Binder substitutions on a SnoaL-like domain protein

The target is a SnoaL-like domain protein from an unclassified Amycolatopsis: METVAEQFNARINAHDLTGLGRLMSDDHRFVDTGGNVVAGKRACLAAWSEFFVAFPEYRNVVDSVTTEGSRISITGHSICPGHPALEGPARWTAVISADELVAEWHVQQG
The starting antibody, heavy chain (H:) and light chain (L:), each numbered sequentially from its first residue: VH: QVQLQQSGAELVKPGASVKLSCKASGYELLYVATYWVKQRPGQGLEWIGEIWTEDGEANFNEKFKSKATLTVDKSSSTAYMQLSSLTSEDSAVYYCTRMLFPGYWGQGTLVTVSA VL: DIQMTQSPASLSVSVGETVTITCRASENSFFGAAWYQQKQGKSPQLLVYAGDRLADGVPSRFSGSGSGTQYSLKINSLQSEDFGSYYCQHKGYNQLTFGGGTKLEIK

Here is the predicted structure of the unmutated complex.
């Protein structure tokens, strides 16, 4: 079965804001590679919407998935032709809520 | 091609309120926000806030939180901005825009606050 | 609070010259800067988004560059229709700020 973290990543690759919102807890947080935090589901959806407009070729490629309690880690790499600062090995960690929603999506360089 | 059509010029008295409109027509992206921008005569551009058509949620520049109210009518693709307690500092051209890609702007609405 | 510093505030140049306008933000711009052109009496028009991507229909003599907190707009071989005002725009996660503008005038 596909994990909720894998479903979340699939919505990122599909640029599917509605689908992302359905998978987010109300107190959802996004943490970028610099440690900056976007708090709240609404603010996160706004950030994703603008990111998809700015970088329509961006996608994440999954190599492996590890589950440890309420944390699901995905390793892989990002692709965005023409934008090497957005490309390369990455790790995405999802913190899963009791309702099986993504409470936090954390991006780290791989 | 998307067009943003704004309501006509307003001449209003201090202390009044005014409601400006921004109607989108043509092709639109599925999940979009309408941004509002102020420009006083001879001055630069100043962001007021934005509102998302899908859910009516708004985000504001802190400077304008008590001045501006944003609403949207999803069925007519029309965003609204109400400016309250008007002063001469509110005399400006107000633009609506999709801001980023594809970057469409309305023609602007002149608001003149005159005693 | 995001501070945006755009320079120069004005620039007097001749047709055919190359100009560079710069913009510095107090915070990183993850989404990249955008650049707008505004001619007298008209609405702003998007030139560049995501730091270096040209908007549809924008001539290739315009180019954007930069990342993080520092961005530039370059106009090669300036044409008479390029005179007007130019604004950078920074978008953070919760804030949007324009630079103070650059007025580009005929020498």
């Amino acid at each position: 079965m596909e994990t909720v973290a894998e479903q979340f990543n699939a919505r990122i690759n599909a640029h599917d804001l509605t689908g992302l919102g359905r998978l987010m807890s109300d107190d959802h947080r996004f943490v970028d590679t610099g440690g900056n935090v976007v708090a709240g589901k609404r603010a996160c959806l706004a950030a994703w919407s603008e990111f998809f407009v700015a970088f329509p070729e961006y996608r994440n490629v999954v190599d492996s998935v590890t589950t440890e309690g309420s944390r699901i880690s995905i390793t892989g790499h990002s692709i965005c032709p023409g934008h090497p600062a957005l490309e390369g090995p990455a790790r995405w960690t999802a913190v899963i809520s009791a309702d099986e929603l993504v409470a936090e999506w954390h991006v780290q360089q791989g | 091609q998307v067009q943003l059509q704004q309501s006509g010029a307003e001449l209003v008295k201090p202390g009044a309120s005014v409601k400006l409109s921004c109607k989108a027509s043509g092709y639109e992206l599925l999940y979009v926000a309408t941004y509002w921008v102020k420009q006083r005569p001879g001055q630069g551009l100043e962001w007021i806030g934005e509102i998302w058509t899908e859910d009516g949620e708004a985000n504001f520049n802190e400077k304008f939180k008590s001045k501006a109210t944003l609403t949207v009518d999803k069925s007519s693709s029309t965003a609204y901005m109400q400016l309250s307690s008007l002063t001469s500092e509110d005399s400006a051209v107000y633009y609506c825009t999709r801001m980023l890609f594809p970057g469409y702007w309305g023609q602007g609405t002149l608001v003149t606050v005159s005693a | 609070d995001i501070q945006m510093t755009q320079s120069p505030a004005s620039l007097s140049v001749s047709v055919g010259e190359t100009v560079t306008i710069t913009c510095r933000a107090s915070e990183n711009s993850f989404f990249g800067a955008a650049w707008y052109q505004q001619k007298q009496g008209k609405s702003p028009q998007l030139l560049v988004y995501a730091g270096d991507r040209l908007a549809d229909g924008v001539p290739s003599r315009f180019s954007g560059s930069g990342s993080g907190t520092q961005y530039s707009l370059k106009i090669n071989s300036l044409q008479s229709e390029d005179f007007g005002s130019y604004y950078c725009q920074h978008k953070g996660y919760n804030q949007l700020t324009f630079g103070g503008g650059t007025k580009l005038e005929i020498k």
The structures and the outcomes described here were all computed; no experiment has tested any of them.

1. Trial 1 placed tyrosine in place of L:Phe31, and the substitution was predicted to be harmful. In the parent sequence, this residue of the first light-chain loop packed on target Glu50. The model found no reliable placement for the variant, so its new contacts cannot be read. Tyrosine keeps the aromatic ring and adds a hydroxyl; the contacts do not explain why that should have cost anything. The parent sequence stayed as it was.

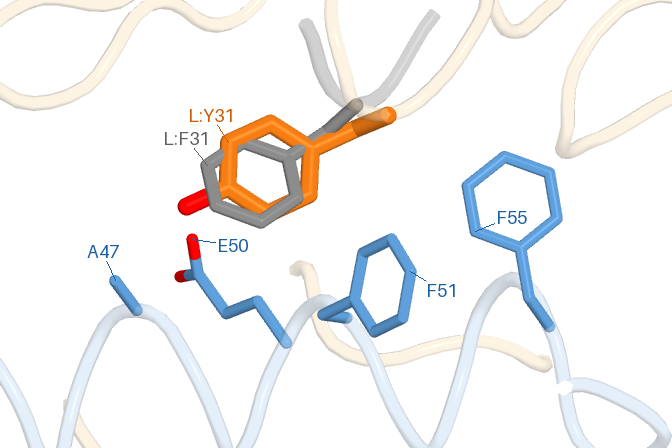
Tyrosine in place of L:Phe31, with target Ala47, Glu50, Phe51 and Phe55; the old side chain is gray, the new one orange and the target blue. Throughout, dashed lines are the polar contacts of just the one model drawn; the text goes by what most predictions agree on, which may be fewer bonds.

2. In trial 2, asparagine in place of H:Tyr31 was combined with glycine in place of H:Asp55. Together they were expected to hurt, and neither was kept. H:Tyr31 had packed on target Leu17, while H:Asp55 had packed on target Arg42 and formed a salt bridge with it. Glycine has no side chain to carry a charge, so loss of the salt bridge probably contributed, though the trial cannot separate the two substitutions.

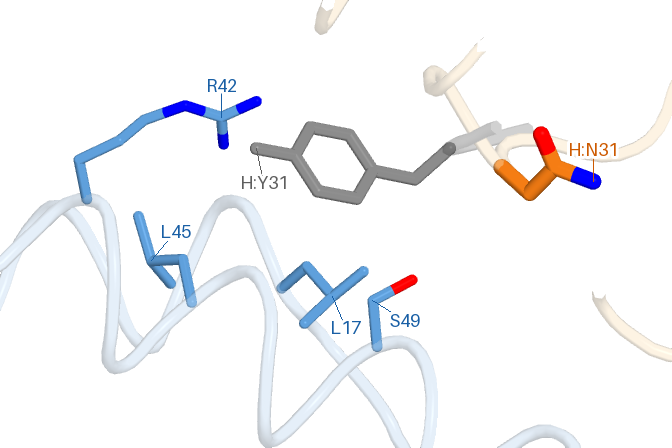
Asparagine in place of H:Tyr31, laid onto the earlier design's pose, with target Leu17, Arg42, Leu45 and Ser49.

3. Trial 3 brought phenylalanine in place of H:Trp52 and threonine in place of L:Asn94. The pair was predicted to be helpful, and both substitutions entered the parent sequence. Phenylalanine, a smaller aromatic, still packed on target Ala46 as tryptophan had. Position L:94 had no steady contact with the target before or after. Nearby, L:Tyr93 gained packing on target Asn36. These small differences do not show which substitution mattered.

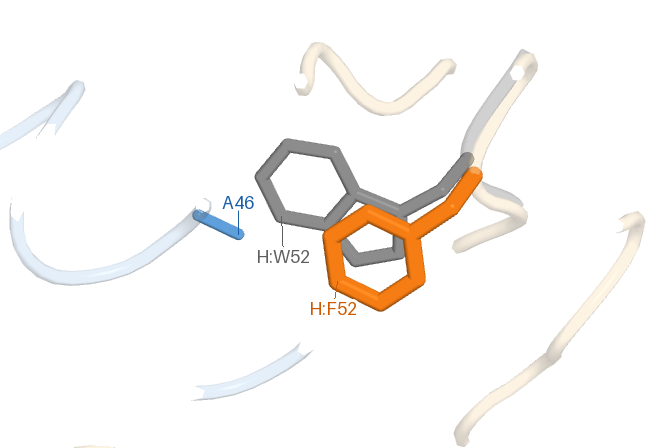
Phenylalanine in place of H:Trp52, the old binder laid onto the new pose, with target Ala46.

4. Trial 4 combined isoleucine in place of H:Leu29 with methionine in place of L:Arg53, and the result was predicted to be strongly harmful. The parent sequence did not change. H:Leu29 had only grazed target Val53. L:Arg53 had done more: its side chain hydrogen-bonded to the backbone of target Ala54, packed on target Pro56 and formed a salt bridge with target Glu57. Methionine is uncharged and cannot replace that salt bridge, which may account for much of the loss. The isoleucine was not tested separately.

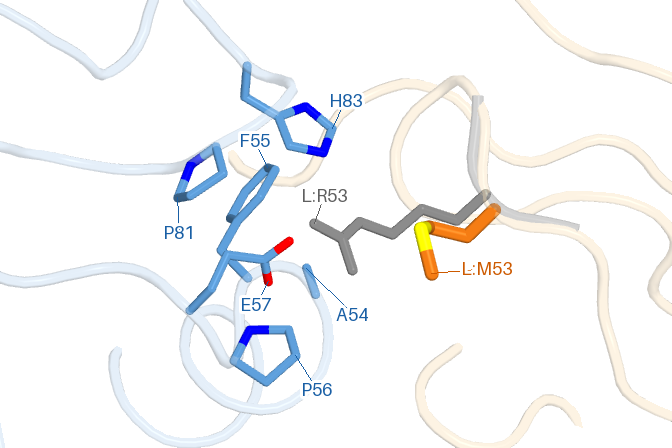
Methionine in place of L:Arg53, laid onto the earlier design's pose, with target Ala54, Phe55, Pro56, Glu57, Pro81 and His83.

5. Leucine in place of L:Phe31 and alanine in place of L:Tyr93 made up trial 5. The pair was expected to hurt badly and was dropped. L:Phe31 had packed on target Glu50 and Phe51. L:Tyr93, in the third light-chain loop, had packed on target Phe30, Asp32, Asn36 and Val38 and hydrogen-bonded to Asp32. Both substitutions removed an aromatic ring, and alanine also removed the hydroxyl. Losing so much contacting surface plausibly explains the size of the drop, but the shares of the two cannot be told apart.

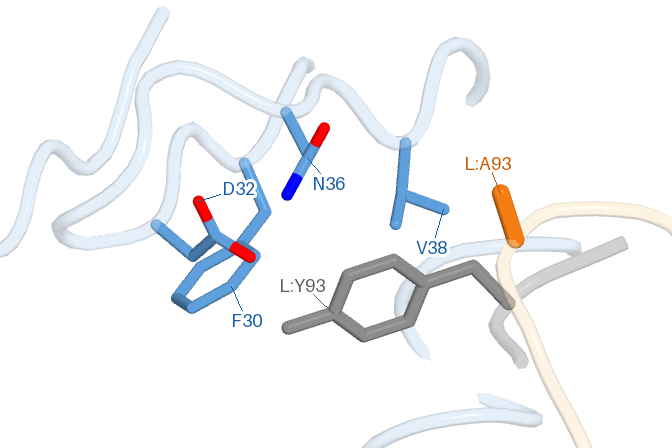
Alanine in place of L:Tyr93, laid onto the earlier design's pose, with target Phe30, Asp32, Asn36 and Val38.

6. Trial 6 joined alanine in place of H:Asp55 to valine in place of L:Tyr49. This too was predicted to be strongly harmful, so the parent sequence held. H:Asp55 had again been paired with target Arg42 through packing and a salt bridge, and L:Tyr49 had packed on target Ala54. Alanine carries no charge to offer the arginine, a likely part of the cost. The loss of the tyrosine ring at L:49 may have added to it.

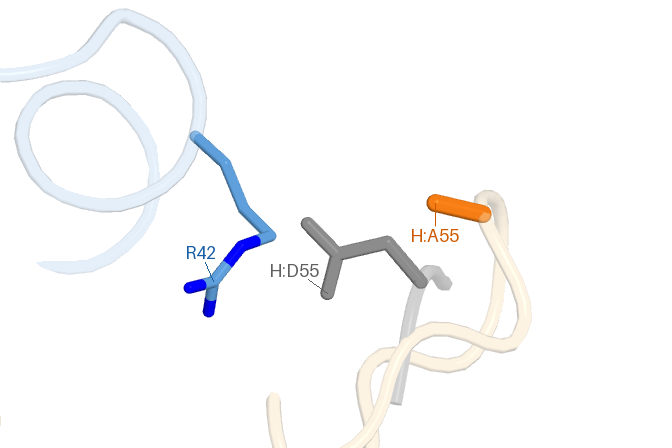
Alanine in place of H:Asp55, with target Arg42.

7. With phenylalanine in place of H:Leu30 and tyrosine in place of L:Phe30, trial 7 was predicted to be harmful, and neither substitution was carried forward. H:Leu30 had lain only at the edge of contact with target Leu17, Thr18 and Ser49. L:Phe30 had packed on target Phe51 and Leu86, a greasy setting in which an added hydroxyl may be unwelcome. That is only a possibility, because the variant had no dependable modelled placement and the substitutions came together.

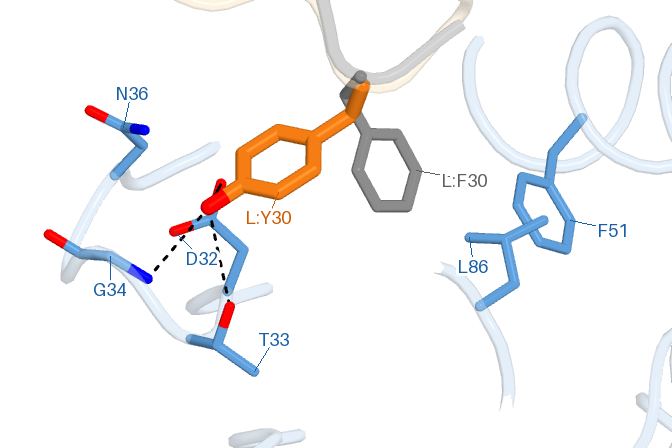
Tyrosine in place of L:Phe30, with target Asp32, Thr33, Gly34, Asn36, Phe51 and Leu86.

8. Trial 8 returned to tyrosine in place of L:Phe31, now with arginine in place of L:Lys91. The combination was expected to hurt, and the parent sequence was retained. Yet the new contacts looked rich. The L:Tyr31 side chain hydrogen-bonded to target Glu50 and to the backbone of target Ala47, and L:Arg91 kept the salt bridge with Glu50 that L:Lys91 had made. Against this, L:Arg91 lost the packing on Glu50, H:Phe101 lost its packing on target Val53, and L:Ala50 lost its packing on target Ala54. Those losses may have outweighed the gains, but the contacts do not settle it.

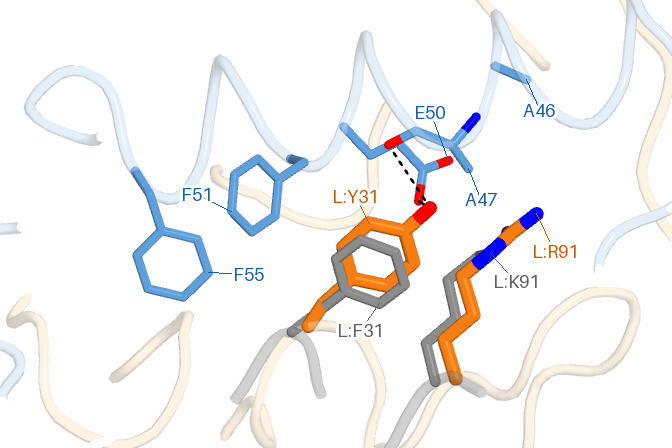
Tyrosine in place of L:Phe31 and arginine in place of L:Lys91, with target Ala46, Ala47, Glu50, Phe51 and Phe55.

9. In trial 9, valine in place of L:Phe30 accompanied tyrosine in place of L:Phe31. The pair was predicted to be helpful, and both became part of the parent sequence. L:Val30 gave up the packing on target Phe51 and Leu86 and only brushed target Phe55. L:Tyr31 kept the packing on Glu50 and Phe51 and added hydrogen bonds to Glu50 and to the backbone of Ala47. L:Tyr93 also gained packing on Ala47, while L:Tyr49 lost its packing on Ala54. The new polar contacts of L:Tyr31 probably helped, but only the pair was shown to do so.

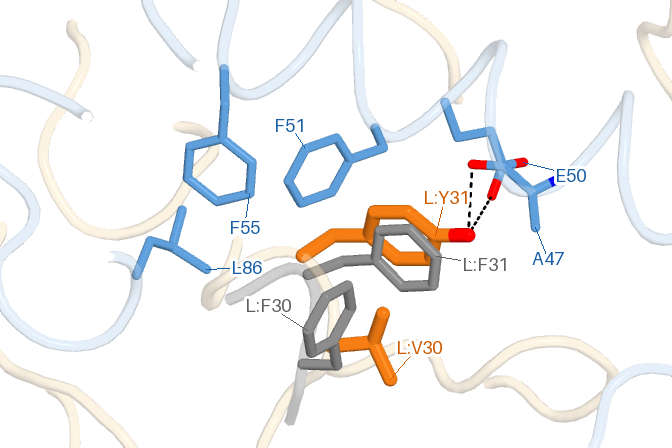
Tyrosine in place of L:Phe31 and valine in place of L:Phe30, with target Ala47, Glu50, Phe51, Phe55 and Leu86.

10. Trial 10 made one substitution, arginine in place of L:Tyr31, and it was predicted to be strongly harmful. The parent sequence kept its tyrosine. That side chain had packed on target Glu50 and Phe51 and hydrogen-bonded to Glu50 and to the backbone of Ala47. Arginine's positive charge might seem suited to a glutamate, but it has no aromatic ring to set against Phe51. The loss of the ring is a reasonable inference for the damage.

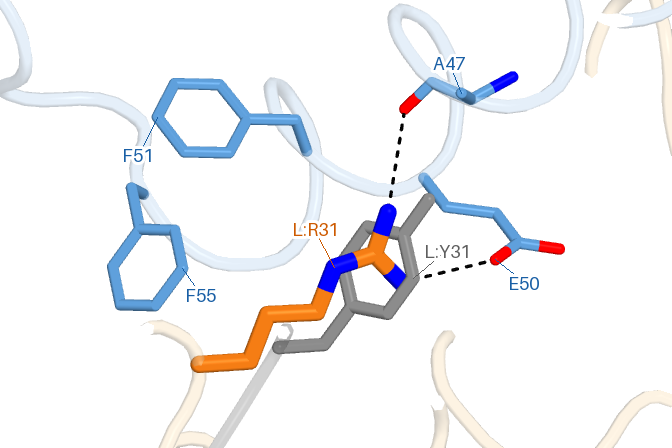
Arginine in place of L:Tyr31, with target Ala47, Glu50, Phe51 and Phe55.

11. Arginine in place of L:Tyr31 appeared again in trial 11, alongside leucine in place of H:Phe52. The outcome was expected to be badly harmful, and the parent sequence was unchanged. H:Phe52 had packed on target Arg42 and Ala46. Because the arginine alone had already been predicted to cost a great deal, this trial says little about leucine at H:52.

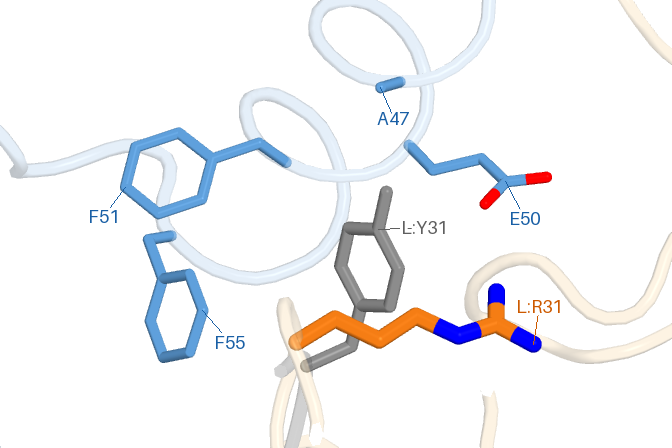
Arginine in place of L:Tyr31, with target Ala47, Glu50, Phe51 and Phe55.

12. Trial 12 introduced tyrosine in place of H:Phe101 and asparagine in place of L:Tyr93. Together they were predicted to be strongly harmful and were discarded. H:Phe101 had barely reached target Val53. L:Tyr93 had packed on target Phe30, Asp32, Asn36, Val38 and Ala47, with a hydrogen bond to Asp32. Asparagine is polar but small and has no ring, so it probably could not cover the same surface. The part played by H:101 remains unknown.

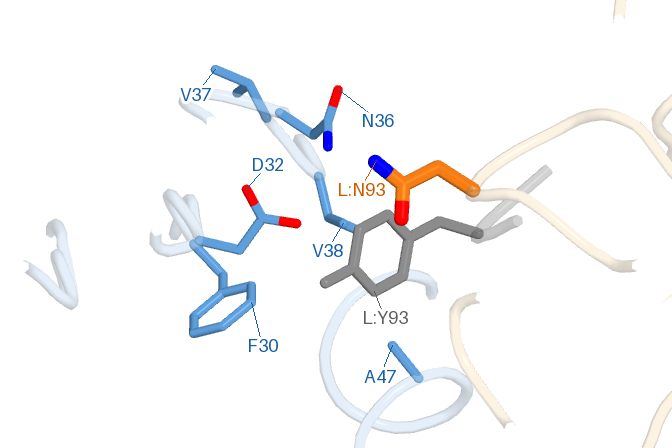
Asparagine in place of L:Tyr93, laid onto the earlier design's pose, with target Phe30, Asp32, Asn36, Val37, Val38 and Ala47.

13. Isoleucine in place of H:Tyr31 was the only substitution of trial 13, and it was expected to hurt. The tyrosine therefore stayed in the parent sequence. It had packed on target Leu17, Leu45 and Ala46; isoleucine kept only the contact with Leu45. The backbone hydrogen bond from H:Leu30 to target Ser49 was also lost, while L:Tyr49 regained packing on Ala54. The smaller side chain's reduced coverage is a likely reason for the result.

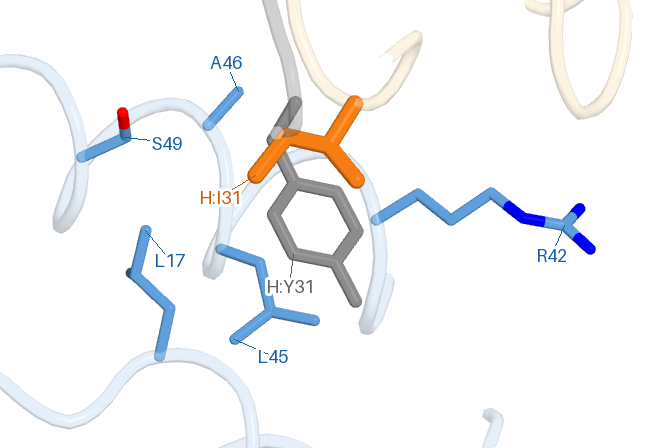
Isoleucine in place of H:Tyr31, with target Leu17, Arg42, Leu45, Ala46 and Ser49.

14. Trial 14 paired isoleucine in place of H:Phe101 with phenylalanine in place of L:Tyr93. The prediction was of strong harm, and the parent sequence stood. Phenylalanine preserves the ring of L:Tyr93 but lacks the hydroxyl, so its side chain cannot hydrogen-bond to target Asp32. That loss may explain part of the result. The rest could lie with H:101, whose phenylalanine had only lightly touched Val53.

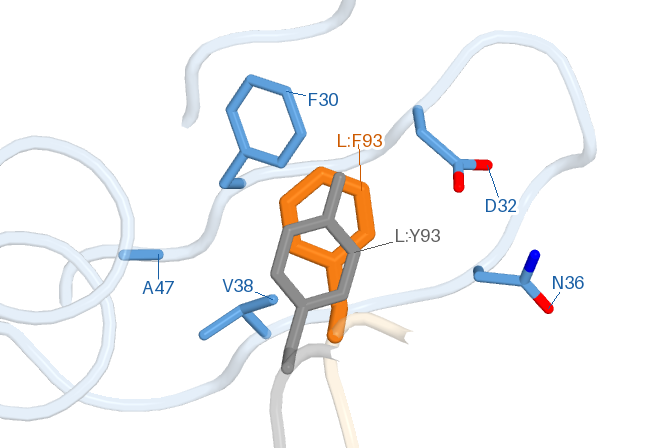
Phenylalanine in place of L:Tyr93, with target Phe30, Asp32, Asn36, Val38 and Ala47.

15. Tryptophan in place of H:Glu57 and tryptophan in place of L:Tyr31 formed trial 15, which was predicted to be harmful; neither was kept. H:Trp57 packed on target Arg42, Ala43 and Ala46, where H:Glu57 had hardly touched Arg42. L:Trp31 packed on Ala47, Glu50, Phe51 and Phe55 but lost both of tyrosine's hydrogen bonds. The H:Leu30 backbone hydrogen bond to Ser49 disappeared as well, as did packing by H:Tyr31 on Ala46 and by L:Ala50 on Ala54. More aromatic surface evidently did not make up for these losses in the prediction.

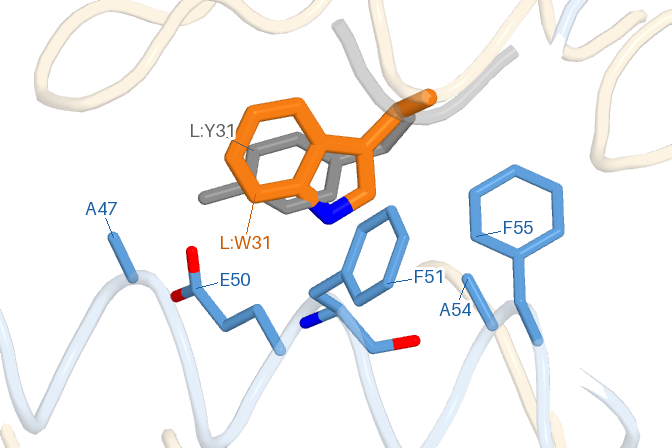
Tryptophan in place of L:Tyr31, with target Ala47, Glu50, Phe51, Ala54 and Phe55.

16. Trial 16 put proline in place of H:Thr53, a lone substitution predicted to be helpful, and the parent sequence took it up. Neither residue had a steady contact with the target. The one recorded change was elsewhere: H:Tyr31 gained packing on target Arg42. Proline is more rigid than threonine and may have steadied the loop, but the contacts do not prove this.

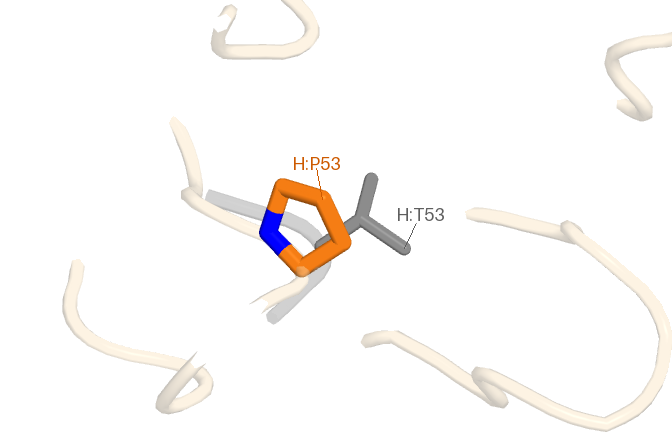
Proline in place of H:Thr53, with no target residue close enough to be drawn.

17. In trial 17, alanine in place of H:Leu100 came with serine in place of L:Asp52. The pair was expected to help, and both were carried forward. H:Leu100 had packed on target Glu50; H:Ala100 made no steady contact. L:Asp52 had skimmed target Gly82 and His83, and L:Ser52 still skimmed His83. L:Tyr93 lost packing on Asn36. The improvement thus came with fewer contacts, which do not explain it. Perhaps a greasy leucine against a charged glutamate had been worth little.

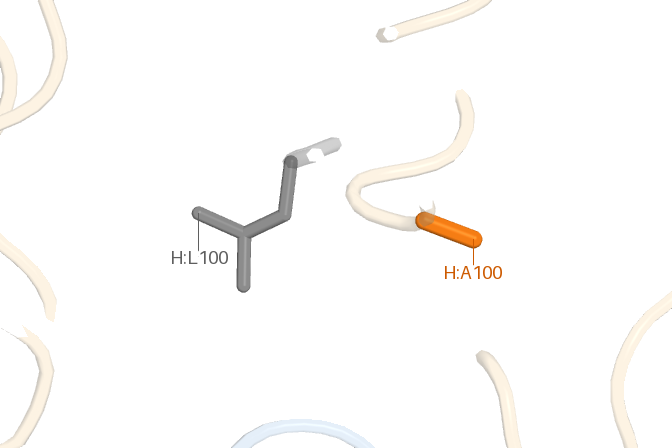
Alanine in place of H:Leu100, the old binder laid onto the new pose, with no target residue close enough to be drawn.

18. Trial 18 tested glutamine in place of H:Phe52 with serine in place of L:Tyr93. It was predicted to be strongly harmful, and the parent sequence was left intact. H:Phe52 had packed on Arg42 and Ala46; L:Tyr93 had packed on Asp32, Val38 and Ala47 and hydrogen-bonded to Asp32. Each substitution replaced an aromatic ring with a smaller polar group, so lost packing is the likely common cause, in unknown proportions.

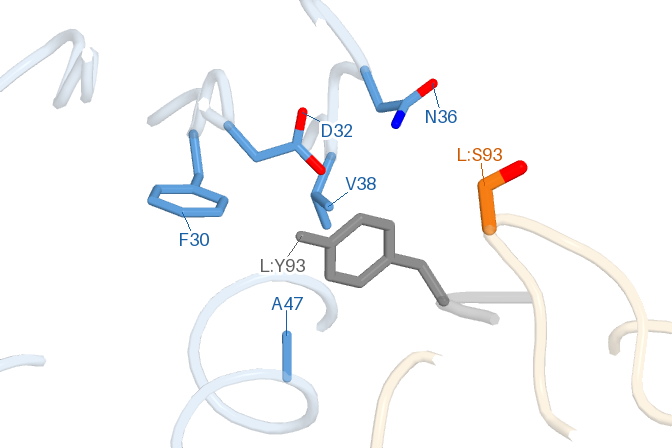
Serine in place of L:Tyr93, laid onto the earlier design's pose, with target Phe30, Asp32, Asn36, Val38 and Ala47.

The best design overall was the parent sequence left by trial 17, predicted to be far better than the start: VH: QVQLQQSGAELVKPGASVKLSCKASGYELLYVATYWVKQRPGQGLEWIGEIFPEDGEANFNEKFKSKATLTVDKSSSTAYMQLSSLTSEDSAVYYCTRMAFPGYWGQGTLVTVSA VL: DIQMTQSPASLSVSVGETVTITCRASENSVYGAAWYQQKQGKSPQLLVYAGSRLADGVPSRFSGSGSGTQYSLKINSLQSEDFGSYYCQHKGYTQLTFGGGTKLEIK

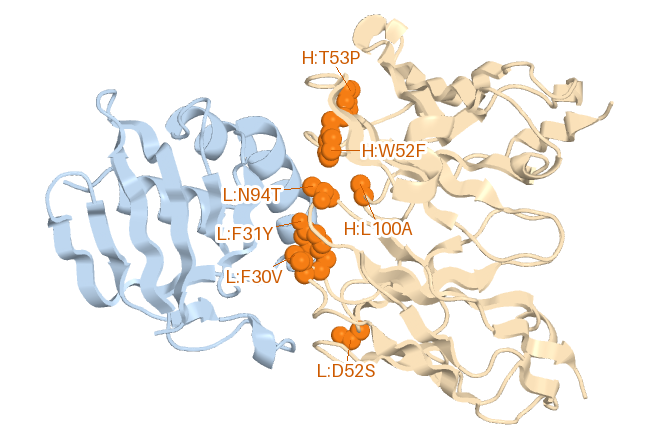
The whole final complex, target pale blue and binder pale orange, with the side chains that differ from the start as orange spheres.

Taken together, the predictions favor a binder that sets aromatic side chains against the target's helical surface and adds a few well-matched polar contacts. At L:31 they favor tyrosine, which can pack on Glu50 and Phe51 and hydrogen-bond to the Ala47 backbone, but only with valine at L:30; beside phenylalanine there, it was predicted to hurt. Arginine at L:31 is the clearest thing to avoid, since it failed alone. At L:93, tyrosine serves both Asp32 and the neighboring Val38 and Ala47. Alanine, asparagine, phenylalanine and serine were all predicted to be strongly harmful there, though always with a second substitution.

On the heavy chain, H:31 wants tyrosine to cover Leu17, Arg42, Leu45 and Ala46; isoleucine alone was predicted to be worse. An acidic residue at H:55 suits Arg42, and both uncharged replacements fared badly in pairs. An aromatic at H:52 is favored, with less certainty, because leucine and glutamine were tried only beside damaging or suspect partners. The same caution applies to keeping arginine at L:53, near Glu57, and lysine at L:91, near Glu50.

Contact counts are not a sufficient guide. Proline at H:53 was predicted to help without touching the target, and alanine at H:100 with serine at L:52 helped while contacts were lost. Large added aromatics, as in the tryptophan pair, brought more packing and a worse prediction.